Researcher: The target is an OmpH family outer membrane protein from Carboxylicivirga: MKIYYTLVVVFLLAIGSVNAQQPMKFGHINSAEILQAMPELKAIEEQMEAEFEQKESQLMTMQQDLQTKQQSYQQDVESLSAAERQAREQELMELNQKVQNFYLLSQQQIQAKQNELQAPVIQKLQAAIQEVGDEEGFLYIFEMTSRVPVFASDKSIDVGALVKAKLGIQ

The starting binder is a nanobody: QVQLVQSGGGLVQAGGSLRLSCAASVRFLRINTMGWYRQAPGKQRELVADIKGDGSTNYADSGKGRFTISRDNAKNTVYLQMNRLKPEDTAVYYCHAGVGLLGLKDAWGQGTQVTVSS

Where do they meet?

Modeller: All structures and binding changes here are computed, not measured. Numbering runs sequentially along each chain, without an antibody scheme.

The site is helical. The binder's CDR1 loop lies against target Phe52, Lys55, Glu56, Tyr103, Ser106 and Gln107, while its CDR3 loop meets target Leu35, Leu41, Ile44, Ile122 and their polar neighbours.

Researcher: Up, down or flat: how do the binder substitutions Leu29 to Pro and Leu102 to Tyr affect predicted binding?

Modeller: Down, sharply. In CDR1, Leu29 rests against target Lys55, Glu56, Tyr103, Ser106 and Gln107; in CDR3, Leu102 meets target Leu35, Gln118 and Ile122. The variant has no reliable pose. Proline may distort its loop, or tyrosine may be too bulky.

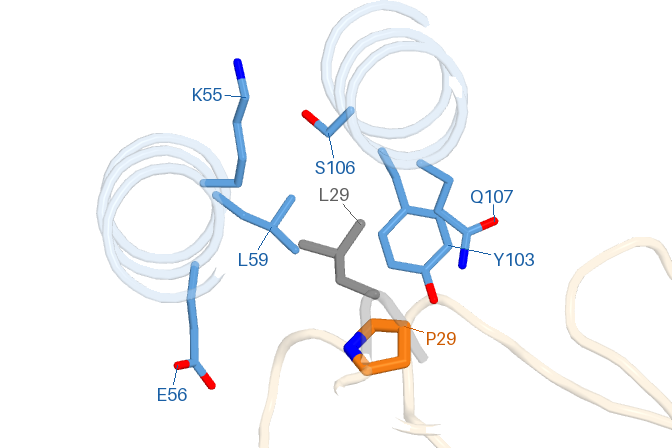
Leu29 to Pro, with the old side chain gray, the new one orange, and target residues including Lys55 and Tyr103 blue. Here and below, any dashes link polar atoms that lie close in one sampled model; some don't hold up in repeat predictions, and the text doesn't count them.

Researcher: Would Leu101 to Glu with Leu102 to Arg be a step backward?

Modeller: Yes, predicted binding worsens greatly. Leu101 in CDR3 contacts target Leu41, Ile44, Glu45, Gln114 and Gln118. The variant cannot be placed confidently, plausibly because burying charges against this largely nonpolar patch is costly.

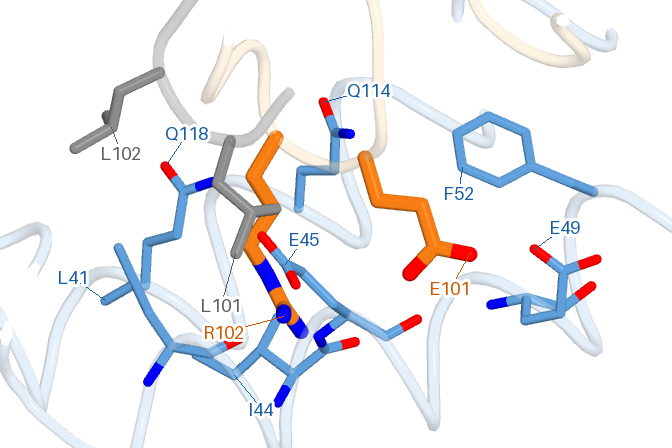
Leu101 to Glu and Leu102 to Arg, overlaid on the earlier pose near target Leu41, Ile44 and Gln118.

Researcher: Is Gly103 to Ser predicted to bind more strongly?

Modeller: Yes, it appears to, and it becomes the baseline. Neither residue at this CDR3 position holds a target contact, but binder Leu104 now reaches target Ala32. Serine may help by restricting the loop's flexibility.

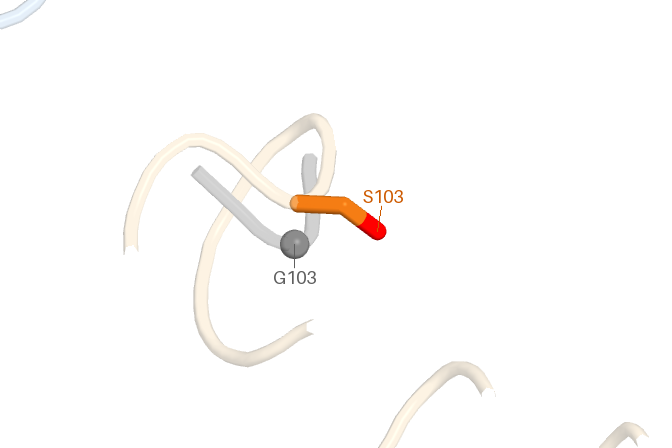
Gly103 to Ser, with no target residue close enough to draw.

Researcher: Up, down or flat for Asn32 to Tyr with Gly53 to Lys?

Modeller: Far down, in the prediction. Asn32 in CDR1 only grazes target Gln114, as Gly53 in CDR2 does target Gln107. Larger side chains may not fit, though there is no dependable pose to show it.

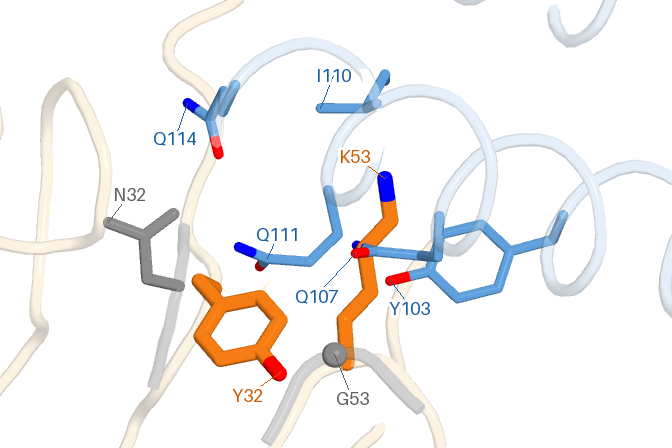
Asn32 to Tyr and Gly53 to Lys, overlaid on the earlier pose near target Gln107 and Gln114.

Researcher: Would Leu29 to Pro with Asn32 to Trp set the binder back?

Modeller: Yes, modelled binding is much worse. Binder Leu29, which in this baseline also touches target Ile110, has far more contact to lose than Asn32. Still, the variant's placement is uncertain, and either substitution could be responsible.

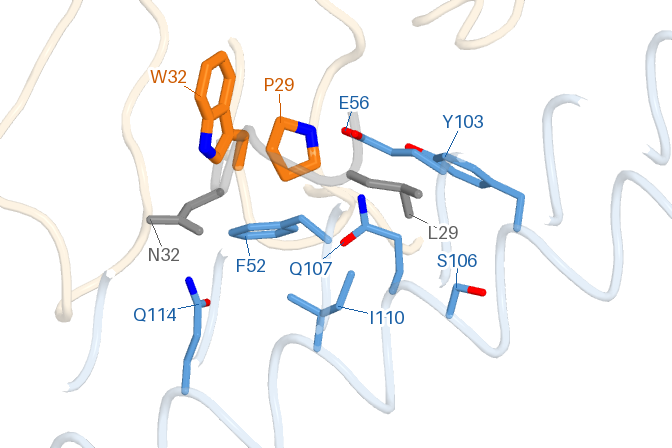
Leu29 to Pro and Asn32 to Trp, overlaid on the earlier pose near target Tyr103, Ile110 and Gln114.

Researcher: Is Lys52 to Thr predicted to strengthen binding?

Modeller: No, it appears to weaken it greatly. This CDR2 lysine has no stable contact with the target, yet replacing it leaves no trustworthy pose. The contacts do not explain this.

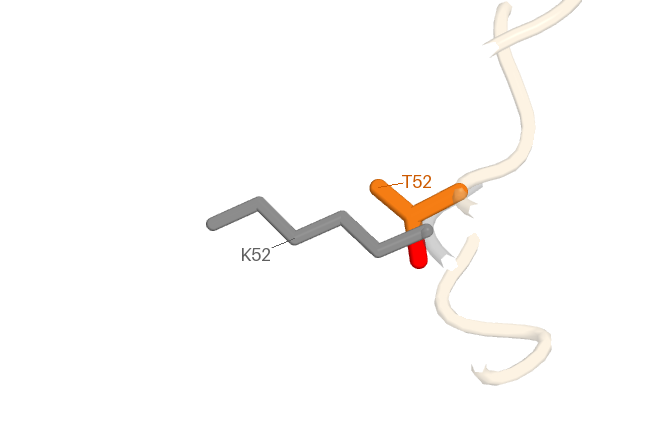
Lys52 to Thr, with no target residue within drawing range.

Researcher: Up, down or flat for Arg27 to Thr with Asp106 to Glu?

Modeller: Predicted binding goes up, and both join the baseline. In CDR1, Arg27 simply leans on target Glu56. Thr27 hydrogen-bonds to it, including through the backbone, and touches target Leu59 and Met60, which seems to suit a side chain bearing both hydroxyl and methyl groups.

Binder Gly53 and Asn73 gain backbone hydrogen bonds to target Tyr103 and Gln63 respectively, while binder Leu102 loses one to target Gln118. Position 106 in CDR3 makes no lasting contact either way, but may still contribute.

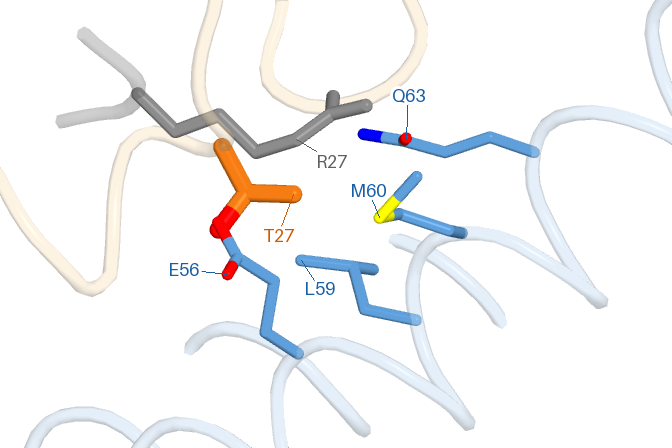
Arg27 to Thr beside target Glu56, Leu59, Met60 and Gln63.

Researcher: Would Thr27 to Arg with Leu101 to Phe be a step backward?

Modeller: Yes, a large one in predicted binding. The reversion removes threonine's hydroxyl beside target Glu56, and the ring may crowd target Leu41 and Ile44. With no credible pose, both explanations are tentative.

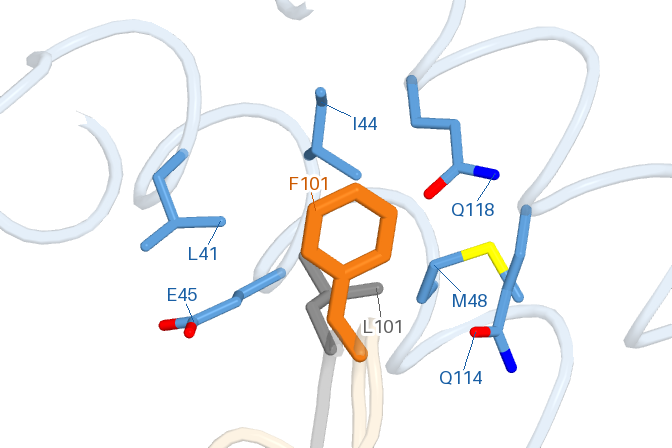
Leu101 to Phe beside target Leu41, Ile44 and Met48.

Researcher: Is Val26 to Ile with Leu29 to Val expected to bind more strongly?

Modeller: No, it is predicted to bind far more weakly. In CDR1, Val26 merely brushes target Glu56, whereas Leu29 spans from target Lys55 and Leu59 to Tyr103 and Ile110. Valine may be too short for that, although the new pose is unresolved.

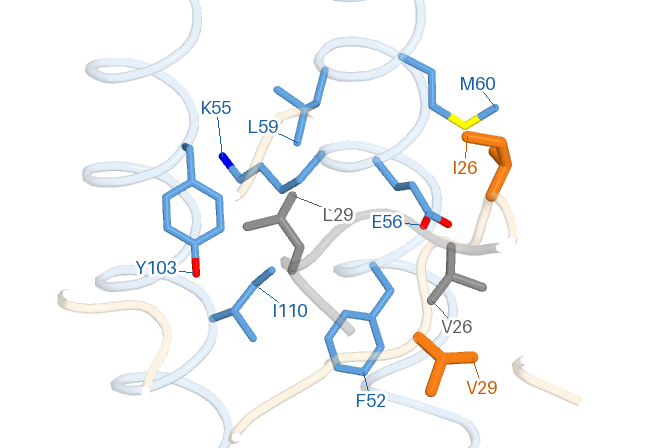
Leu29 to Val and Val26 to Ile, overlaid on the earlier pose near target Glu56, Leu59 and Tyr103.

Researcher: Up, down or flat for Leu29 to Ile with Gly53 to Tyr?

Modeller: Down, as modelled. Ile29 keeps target Lys55, Tyr103 and Ser106 but loses Leu59, Gln107 and Ile110, suggesting that the position of the branch matters. Tyr53 trades a backbone hydrogen bond to target Tyr103 for contact with Gln107, Gln108 and Gln111. New hydrogen bonds form elsewhere, but binder Thr27 loses much of its hold.

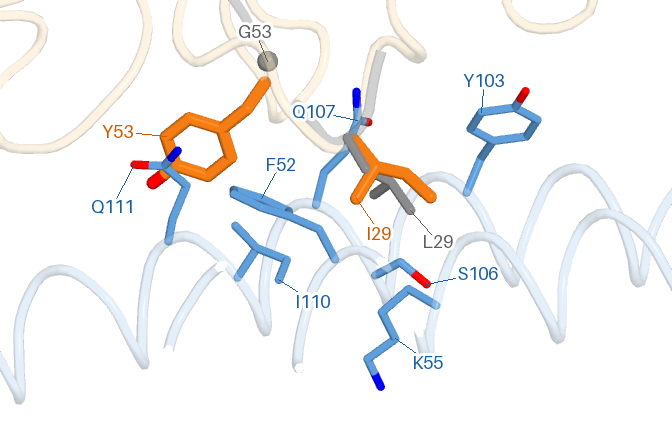
Leu29 to Ile and Gly53 to Tyr beside target Lys55, Tyr103, Gln107 and Gln111.

Researcher: Would Val26 to Ile with Leu29 to Met lose ground?

Modeller: Yes, computed binding worsens greatly. Met29 keeps all of leucine's target partners except Gln107, and Ile26 makes no persistent contact. Backbone hydrogen bonds from binder Thr27 to target Glu56 and from binder Gly53 to target Tyr103 disappear, so the cost may lie in how the loops sit.

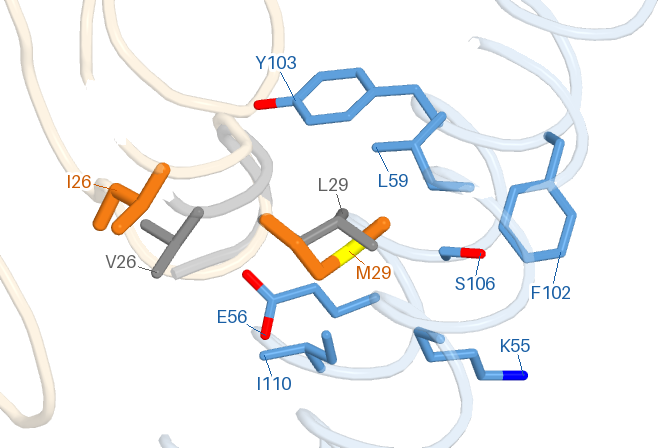
Leu29 to Met and Val26 to Ile beside target Glu56, Leu59 and Tyr103.

Researcher: Is Phe28 to Tyr with Arg30 to Gly predicted to bind more strongly?

Modeller: No, it appears much weaker. In CDR1, Phe28 lies against target Tyr103, while Arg30 forms salt bridges with target Glu49 and Glu56 and rests on Phe52. Glycine can supply neither the charge nor the packing, which may explain why no convincing pose emerges.

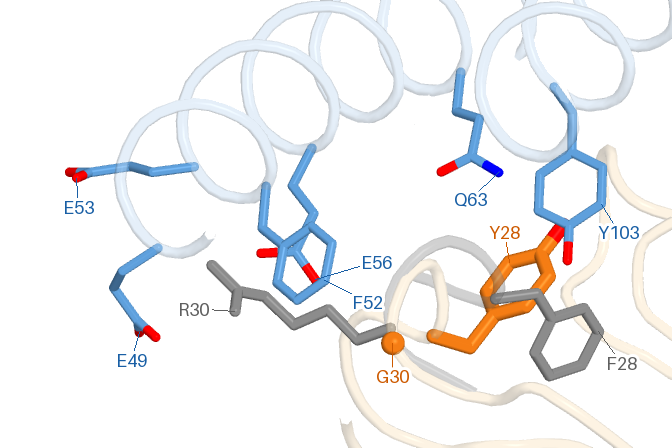
Arg30 to Gly and Phe28 to Tyr beside target Glu49, Phe52, Glu56 and Tyr103.

Researcher: Up, down or flat for Arg30 to Ala with Leu104 to Met?

Modeller: Steeply down, by prediction, with no reliable pose. Alanine cannot form arginine's salt bridges either. However, Leu104 in CDR3 touches target Ala32 and Gln36, so its replacement may share the blame.

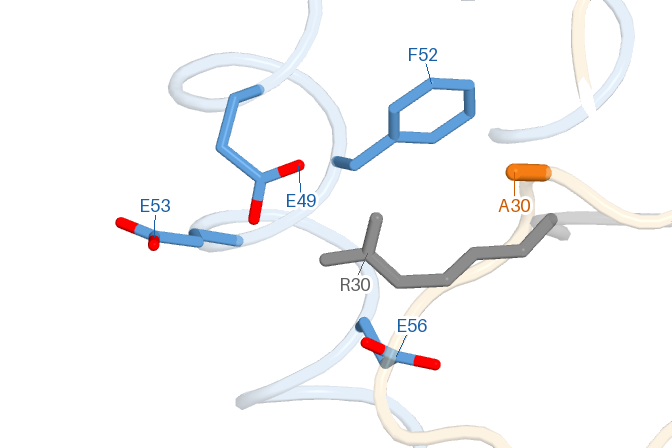
Arg30 to Ala, overlaid on the earlier pose near target Glu49, Phe52 and Glu56.

Researcher: Would Gly98 to Asp with Val99 to Phe be a step backward?

Modeller: No, a predicted step forward, and both enter the baseline. Neither CDR3 position steadily touches the target before or after. Binder Leu102 gains target Leu41 and regains its backbone hydrogen bond to Gln118, while binder Thr27 loses target Leu59, Met60 and its backbone bond to Glu56. The pair may reshape CDR3 favorably.

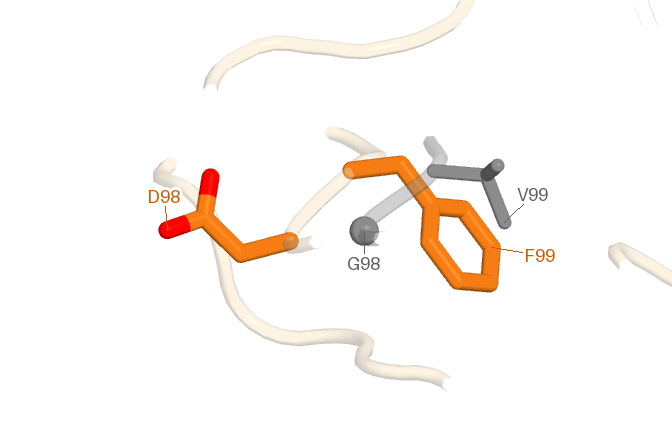
Gly98 to Asp and Val99 to Phe, with no target residue near enough to show.

Researcher: Is Gly53 to Asp predicted to bind more strongly?

Modeller: No, it appears to bind more weakly. Glycine only skims target Gln107; aspartate sits against it, and binder Leu102 loses target Leu41. A side chain here may nudge the binder at CDR3's expense.

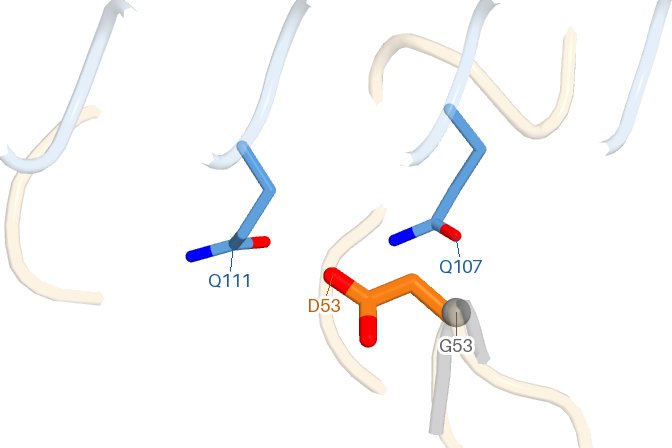
Gly53 to Asp beside target Gln107 and Gln111.

Researcher: Up, down or flat for Asp54 to Glu with Leu101 to Gln?

Modeller: Modelled binding goes far down. Position 54 in CDR2 grazes target Gln107 either way, but Gln101 keeps none of leucine's contacts. Binder Leu102 loses target Ile122 and its hydrogen bond to Gln118, and binder Leu104 loses target Gln36. A polar amide probably suits this patch poorly.

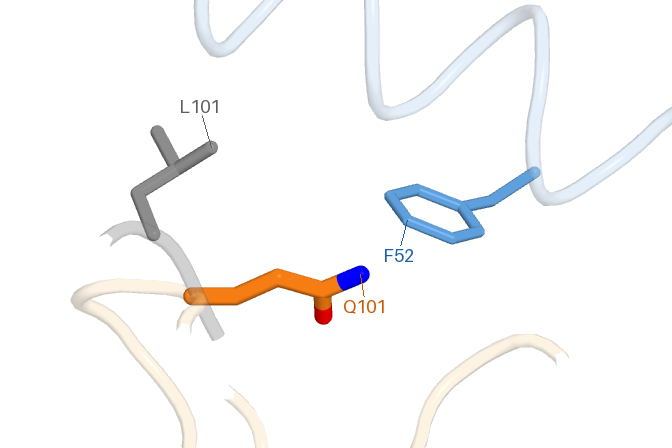
Leu101 to Gln near target Phe52, with the old binder overlaid on the new pose.

Researcher: Would Leu29 to Ile with Leu101 to Phe be a setback?

Modeller: Yes, predicted binding worsens. Ile29 exchanges target Ser106, Gln107 and Ile110 for Phe52, Lys55 and Leu59. Phe101 gains target Met48 but loses Glu45 and Gln118. Binder Thr27 recovers contacts while Leu102 and Leu104 shed some, suggesting that shape matters as well as hydrophobicity.

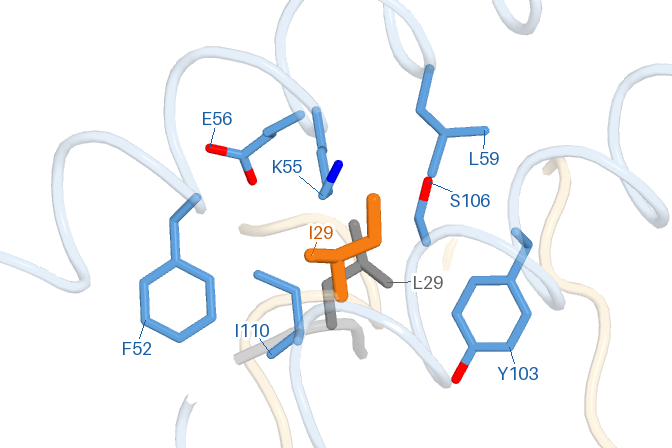
Leu29 to Ile beside target Phe52, Lys55, Leu59 and Tyr103.

Researcher: Which design is best across the trials?

Modeller: The one carrying Arg27 to Thr, Gly98 to Asp, Val99 to Phe, Gly103 to Ser and Asp106 to Glu. It has a confidently modelled interface and far better predicted binding than the start: QVQLVQSGGGLVQAGGSLRLSCAASVTFLRINTMGWYRQAPGKQRELVADIKGDGSTNYADSGKGRFTISRDNAKNTVYLQMNRLKPEDTAVYYCHADFGLLSLKEAWGQGTQVTVSS

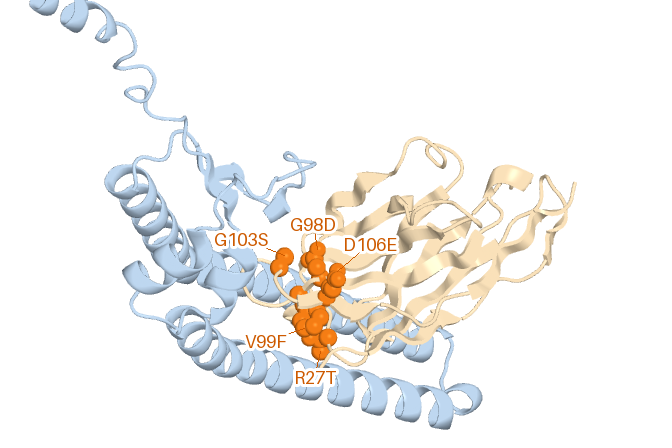
The final complex, with the target pale blue, the binder pale orange and the substituted side chains as orange spheres.

Researcher: What does this target want from a binder?

Modeller: The predictions favor two anchoring loops. In CDR1, they favor a small hydrogen-bonding Thr27 at target Glu56, an aromatic Phe28 and an aliphatic Leu29 at target Tyr103, and a positive Arg30 between target Glu49 and Glu56. In CDR3, they favor leucines at 101, 102 and 104 over target Leu35, Leu41, Ile44 and Ile122, with binder Lys105 forming a salt bridge to target Glu45.

They disfavor charged or polar replacements for binder Leu101 and Leu102, losing Arg30, and even similar hydrophobic residues at 29 and 101, though all that evidence comes from paired substitutions. Single substitutions argue for keeping binder Lys52 and Gly53. Every predicted gain leaves the leucines and Arg30 intact and changes residues around them.